# A nanobody against a BRCT domain-containing protein

The target was a BRCT domain-containing protein from Pseudomonadota.

Target sequence: MRNFNGGEFEFGEILKATKLPLDVPPPDVTVPERSFCFTGTFAYGSRSFCQNAVLKQGGLALNKVTQKLDYLVIGVYATDAWAHSSYGRKIEQAMEYRDRGFPIAIISEDHWVRFV

Starting nanobody: QVQLVESGGGLVQAGGSLRLSCAASGRTSSIIYMGWFRQAQGKEREFVATINWSNGSTYYTNSVKGRFTISRDDATNTVYLQMNSLKPEDTAIYYCAALALNDDGDDEDYPYAWYWGQGTQVTVSS

The predicted pose of the binder on its target:
């Protein structure tokens, strides 16, 4: 069990929006021949349901962030969870690859759902 | 690996109809989706219609709903696209596609791949 350290973190840090490392401006999403990885909890549905949304339109769903990934999609409920801690493994890996020049886009669920 | 052969493209006047066919061969037992995509000159390839191979559910891009019908023949691993009320905007190369297990078999990151046909030209004149 992980303990938080730092006095008033529960009220100030939890209520303060954690800035996600989203691409700004968010790029248009194209699905055919593009790969998607999902992280966090989605209002859209289960991971399987999210994956099928891109599969049925010619996309690919990956279980891990790789250098070939086109989109990392962050679920709307992940923002609430991350108010308590650092980014998860998938987000950190995508940030690292993006910083190295791989054309990975990090996008929100709210943006992604406009295109499926 | 899956091989796909399209047929049925051609030139048709606006308001007319065409029927595309696509036969899959090779490692067809792992097919999850088959369908049709199109690419107009100067544009990215776009989704047109797909069918889920296990349950028969169909999906269409909005611009073709009510005009195009995807169907399948499980026995021959063939998918069809009946295109009615064709418009000049439907002019494109139409590609048959199938989602199936990746040929590499061991790629945990990419367990499935889309396989594509060579494409068949559909031209709708005004």
């Amino acid at each position: 069990m992980r303990n938080f350290n730092g006095g008033e973190f529960e009220f100030g840090e939890i209520l303060k929006a954690t800035k996600l490392p989203l691409d700004v401006p968010p790029p248009d999403v194209t699905v055919p021949e593009r790969s998607f990885c999902f992280t966090g909890t989605f209002a859209y549905g289960s991971r399987s349901f999210c994956q099928n949304a891109v599969l049925k339109q010619g996309g690919l769903a990956l279980n891990k962030v790789t250098q070939k990934l086109d989109y990392l999609v962050i679920g709307v409920y992940a923002t609430d969870a991350w108010a308590h801690s650092s980014y998860g493994r998938k987000i950190e890996q995508a940030m690292e690859y993006r910083d190295r020049g791989f054309p990975i886009a990090i996008i929100s669920e709210d943006h992604w759902v406009r295109f499926v | 690996q899956v091989q796909l052969v399209e047929s049925g493209g051609g030139l048709v006047q606006a308001g007319g109809s065409l029927r595309l066919s696509c036969a899959a061969s090779g490692r067809t037992s792992s097919i999850i989706y088959m369908g049709w995509f199109r690419q107009a000159q100067g544009k990215e390839r776009e989704f047109v219609a797909t069918i889920n191979w296990s349950n028969g559910s169909t999906y269409y891009t909005n611009s073709v709903k009510g005009r195009f019908t995807i169907s399948r023949d499980d026995a021959t691993n063939t998918v069809y696209l009946q295109m009615n009320s064709l418009k000049p905007e439907d002019t494109a190369i139409y590609y048959c596609a199938a989602l199936a297990l990746n040929d590499d078999g061991d790629d945990e990151d990419y367990p499935y791949a889309w396989y594509w046909g060579q494409g068949t030209q559909v031209t709708v004149s005004s």

All structures and binding changes here are computational predictions, not measurements.

## 1. Y33→W

The swap Y33→W, in the nanobody's CDR1 loop, was predicted to weaken binding greatly. The tyrosine had rested against target K56, whereas the tryptophan variant could not be placed reliably on the target. The larger ring may have fitted poorly beside the lysine. The starting design remained the running best.

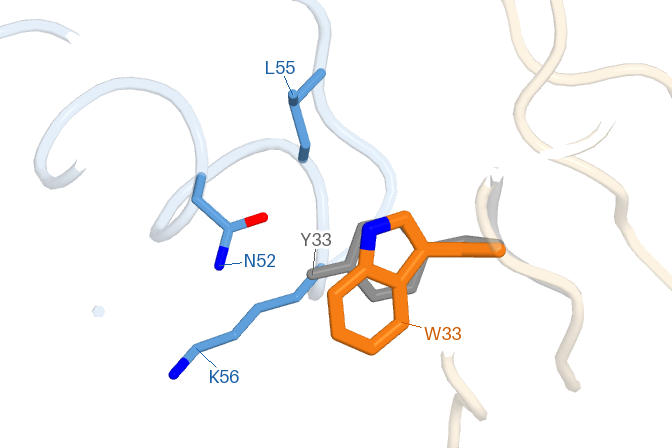
Y33→W laid onto the earlier pose, with the old side chain gray, the new one orange and target N52, L55 and K56 blue. The close-ups each come from a single predicted structure, whose polar contacts are dashed; a bond that most other predictions lack is treated as absent in the text.

## 2. Y33→F, Y110→V and A113→L

Combining Y33→F with the CDR3 swaps Y110→V and A113→L ranked far worse than the start. Binder Y110 had lain against target L60, L62 and K68 and hydrogen-bonded to the K68 backbone, while A113 only grazed L60. Valine lacks tyrosine's reach, and phenylalanine its hydroxyl. No dependable binding mode emerged, and no single swap could be blamed.

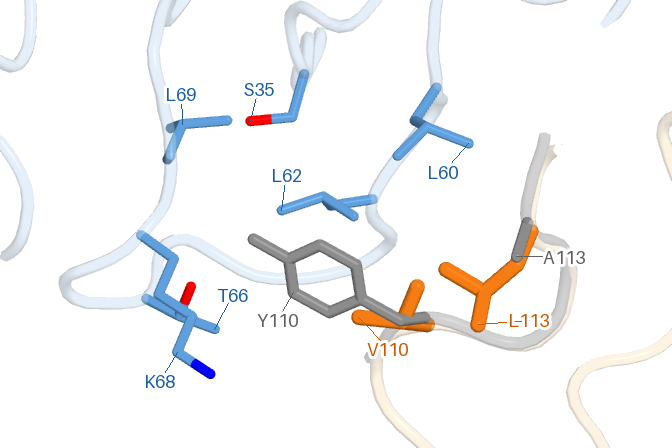
Y110→V and A113→L near target L60, L62 and K68.

## 3. Y33→K, E108→N and Y112→F

Predicted affinity fell steeply when Y33→K accompanied E108→N and Y112→F. In CDR3, E108 had only brushed target K64, and Y112 target L60. A lysine at binder position 33 might be repelled by target K56, but the variant's placement was too uncertain to confirm this.

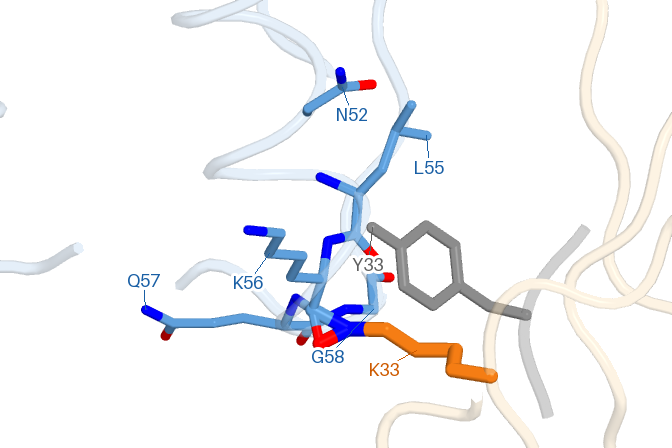
Y33→K beside target N52, L55 and K56.

## 4. Y59→Q and W114→H

The pair Y59→Q in CDR2 and W114→H in CDR3 was predicted to be severely damaging. Binder Y59 had leaned on target K56. W114 had covered target G58 and L60 and hydrogen-bonded to the backbone of G58 and G59. Glycines leave the main chain accessible to a broad ring, so smaller, more polar replacements probably gave up useful surface. No convincing complex was obtained.

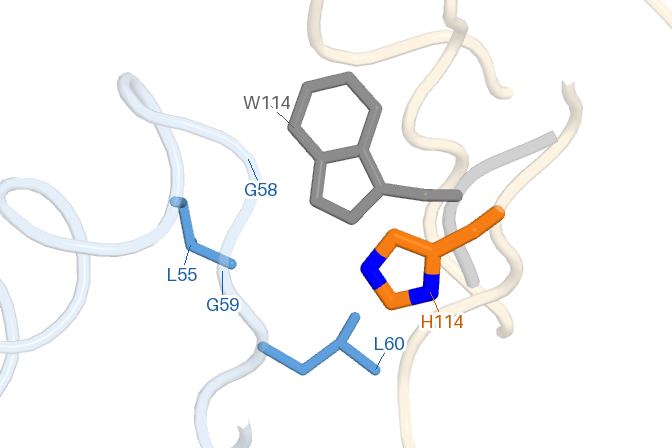
W114→H laid onto the earlier pose, with target G58, G59 and L60.

## 5. Y112→R and W114→N

A variant carrying Y112→R and W114→N ranked far below the start. Its position on the target was unresolved. Since binder Y112 had made only glancing contact with target L60, losing the tryptophan over target G58 and L60 seemed the likelier cause, though the swaps were not separated.

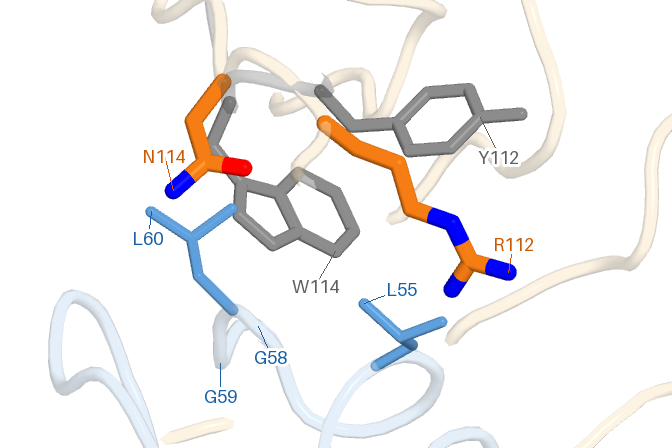
W114→N and Y112→R laid onto the earlier pose, near target L55, G58, G59 and L60.

## 6. N52→R

In the nanobody's CDR2, N52→R was predicted to diminish binding sharply. This asparagine had made no lasting contact with the target, and the arginine variant had no reliable placement. The contacts therefore did not explain the loss.

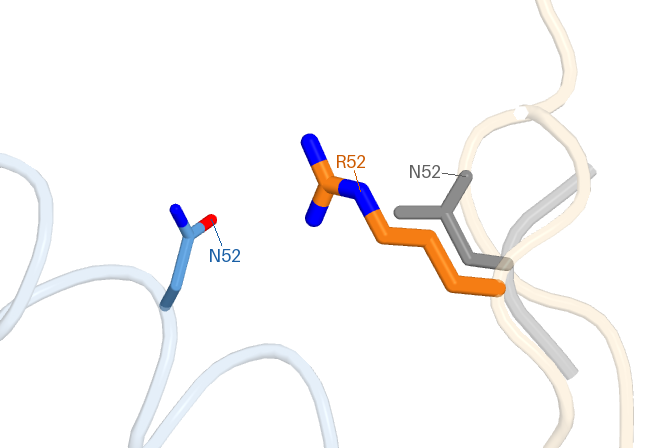
The binder swap N52→R, with the target's own N52.

## 7. L99→P and W114→R

Together, the CDR3 swaps L99→P and W114→R ranked far worse. Binder L99 had made a hydrophobic contact with target L55, close to where W114 met target G58 and L60. Proline restricts the backbone, and arginine puts a flexible charged group in place of a rigid ring. Either could explain why no well-defined complex was predicted.

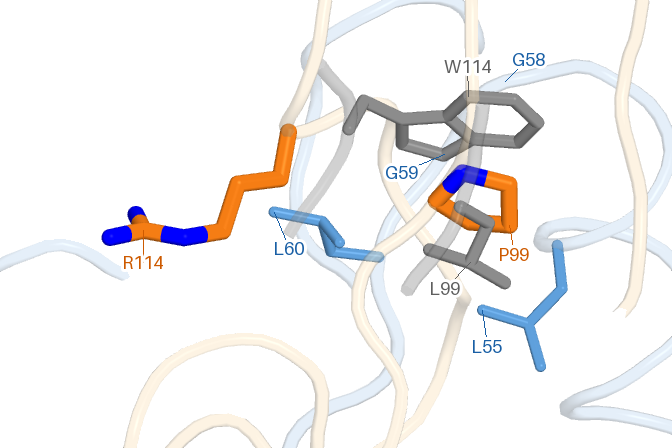
W114→R and L99→P laid onto the earlier pose, with target L55, G58, G59 and L60.

## 8. Y33→F, Y59→F and D109→M

With Y33→F, Y59→F and D109→M, predicted affinity fell far below that of the start. Both binder tyrosines had pressed on target K56, and D109 in CDR3 had touched target T66. Although the rings were retained, the variant could not be positioned with confidence. The missing hydroxyls, the longer nonpolar methionine, or both may have been responsible.

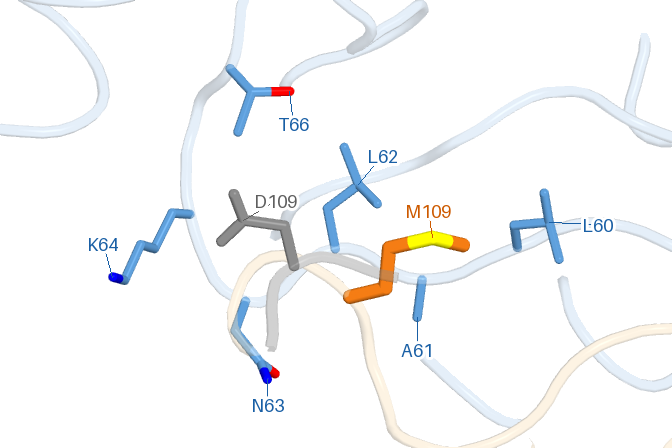
D109→M near target L62, N63, K64 and T66.

## 9. Y33→D, Y59→Q and D109→E

The combination Y33→D, Y59→Q and D109→E was predicted to be highly damaging. It removed both rings from target K56 and lengthened the acid beside target T66, leaving the binding mode uncertain. Aspartate could in principle pair with the lysine, but any such attraction apparently did not compensate. The starting design was still the running best.

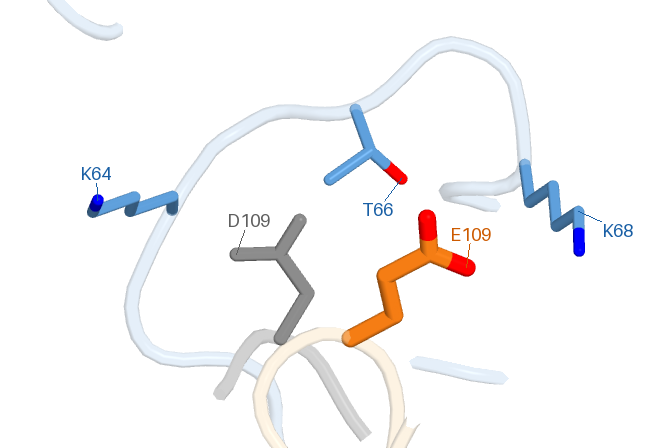
D109→E laid onto the earlier pose, with target K64, T66 and K68.

## 10. D109→T, P111→R and A113→K

The CDR3 swaps D109→T, P111→R and A113→K were predicted to strengthen binding, and this variant became the running best. Where D109 had touched target T66, threonine lay against target L62, a leucine that may suit its methyl group. R111, like the proline, made no persistent contact, and K113 only skimmed target L60, as alanine had. The loop also became less acidic and perhaps more flexible, so the gain could not be assigned to one swap.

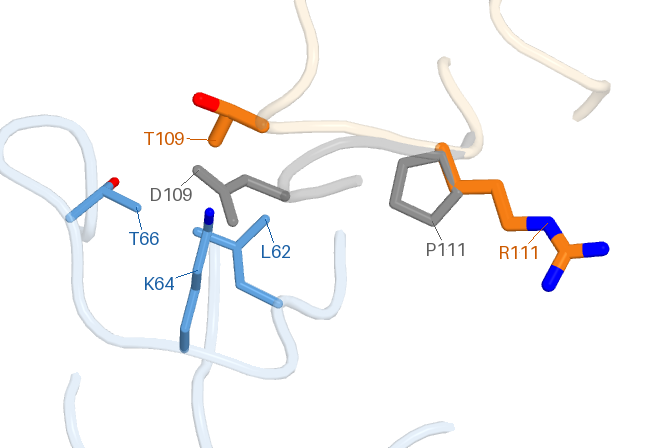
D109→T and P111→R with target L62, K64 and T66.

## 11. L99→Y

On the new running best, L99→Y ranked far worse and was dropped. The leucine had sat against target L55, while the tyrosine variant gave no trustworthy arrangement. A longer, flatter side chain with a polar tip may fit this hydrophobic spot poorly.

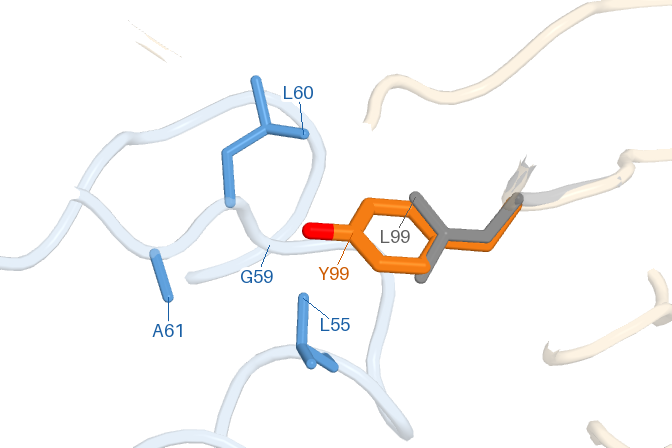
L99→Y laid onto the earlier pose, beside target L55, G59, L60 and A61.

## 12. Y110→N and Y112→Q

Predicted affinity rose with Y110→N and Y112→Q, and both were carried forward. Binder Y110 had been resting on target S35, L60, L62 and K68; asparagine instead hydrogen-bonded to target N63. Q112 stayed peripheral, brushing target L55 as well as L60. Elsewhere, a hydrogen bond that binder Y33 had acquired with target N52 was lost. The new polar contact may have helped offset these losses, although neither swap was tried alone.

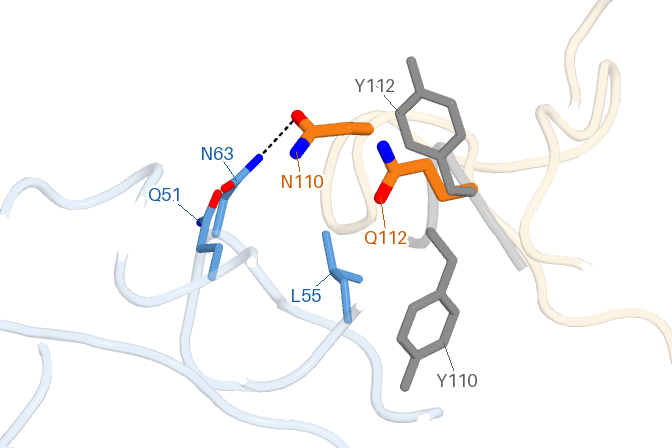
Y110→N and Y112→Q, with the old binder laid onto the new pose near target Q51, L55 and N63.

## 13. L99→Y

Applied to the updated running best, L99→Y was predicted to weaken binding drastically. Leucine had still been in contact with target L55, and with tyrosine the complex was again ill-defined. The same result in two backgrounds suggested a local problem of fit.

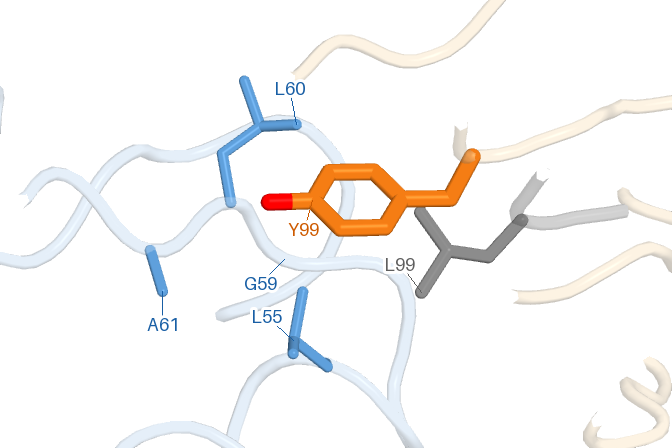
L99→Y with target L55, G59, L60 and A61.

## 14. L99→Y, T109→D and N110→Y

Joining L99→Y to the reversions T109→D and N110→Y ranked far worse than the running best. The replaced residues had engaged target L55, L62 and N63, respectively, and no new contacts could be trusted. Because L99→Y alone had been so damaging, this variant revealed little about the reversions.

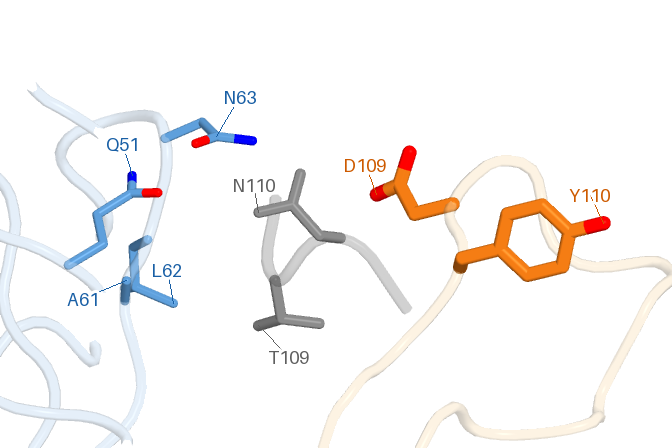
T109→D and N110→Y laid onto the earlier pose, near target L62 and N63.

## 15. D107→E

The CDR3 swap D107→E was predicted to be advantageous and joined the running best. Glutamate kept the negative charge and added a methylene group, yet it only grazed target N63, just as aspartate had. Its own contacts did not account for the gain.

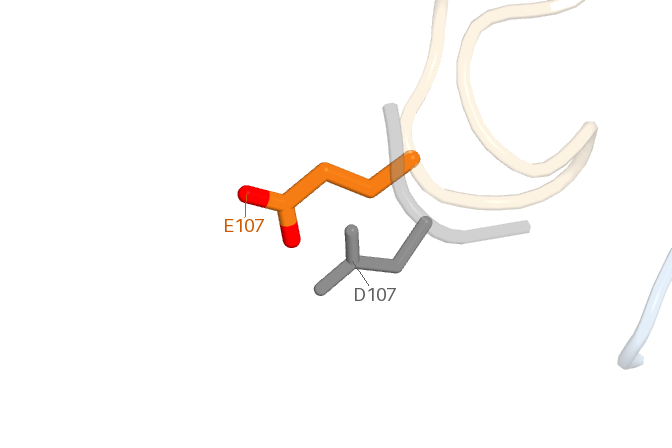
D107→E, with no target residue close enough to be drawn.

## 16. Y33→V and T109→Y

Pairing Y33→V with T109→Y was predicted to diminish binding greatly, and neither was kept. In the running best, Y33 once more hydrogen-bonded to target N52 and lay across L55 and K56, while T109 met target L62. Valine offers neither ring nor hydroxyl, and tyrosine at 109 may have crowded the leucine. With no credible pose for the variant, both explanations stayed open.

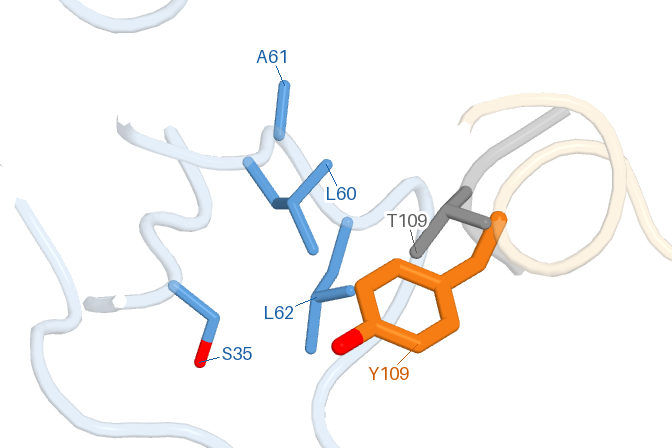
T109→Y laid onto the earlier pose, with target S35, L60, A61 and L62.

## 17. T50→P

The CDR2 swap T50→P ranked far worse, leaving the running best unchanged. Threonine had hydrogen-bonded to the backbone of target K56, whereas proline, which cannot donate a hydrogen bond, merely rested against that residue. The pose also shifted. Binder F37 left target P32, binder R45 lost its salt bridge to target E33, and the backbone hydrogen bond between binder E108 and target N63 disappeared. A local change seemed to have unsettled the wider interface.

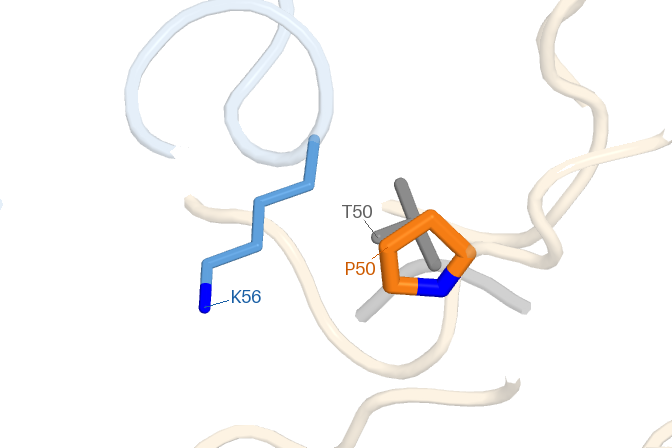
T50→P beside target K56.

## The overall best design

The best design was variant 15, which ranked far better than the start. It carried D107→E, D109→T, Y110→N, P111→R, Y112→Q and A113→K, all in CDR3, and its interface was predicted with confidence.

Final nanobody: QVQLVESGGGLVQAGGSLRLSCAASGRTSSIIYMGWFRQAQGKEREFVATINWSNGSTYYTNSVKGRFTISRDDATNTVYLQMNSLKPEDTAIYYCAALALNDDGDEETNRQKWYWGQGTQVTVSS

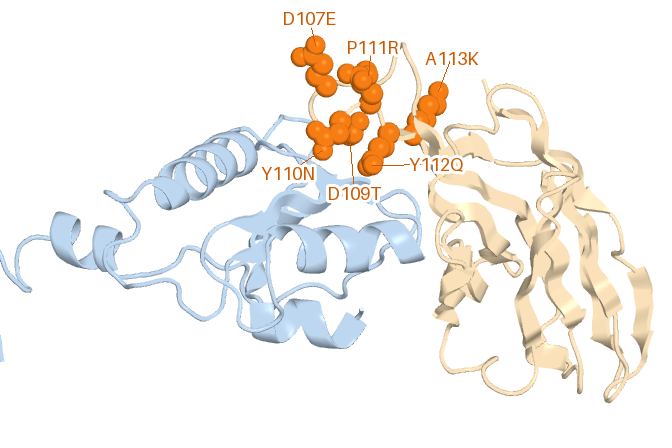
The final complex, with the target pale blue, the binder pale orange and side chains that differ from the start as orange spheres.

## What this target wants from a binder

Along the target helix bearing N52, L55 and K56, the predictions favor keeping binder Y33, T50, Y59 and L99. These supply rings against the lysine, hydrogen bonds to target N52 and the K56 backbone, and a leucine against L55. Beside the helix, they favor tryptophan at binder position 114 over target G58 to L60, although it was only ever replaced alongside other swaps.

The nanobody framework also carries the modelled interface, with F37 on target P32, Q57 and G58, F47 on Q57, and R45 and W116 at E33. These positions were never varied.

The room for improvement lay between binder positions 107 and 113. Here the predictions favor compact polar side chains, T109 against target L62 and N110 bonded to target N63, together with their companion swaps and E107. They argue against Y33→W, T50→P, N52→R and L99→Y in the binder, each very damaging alone, and for caution with any change to Y33, Y59 or W114.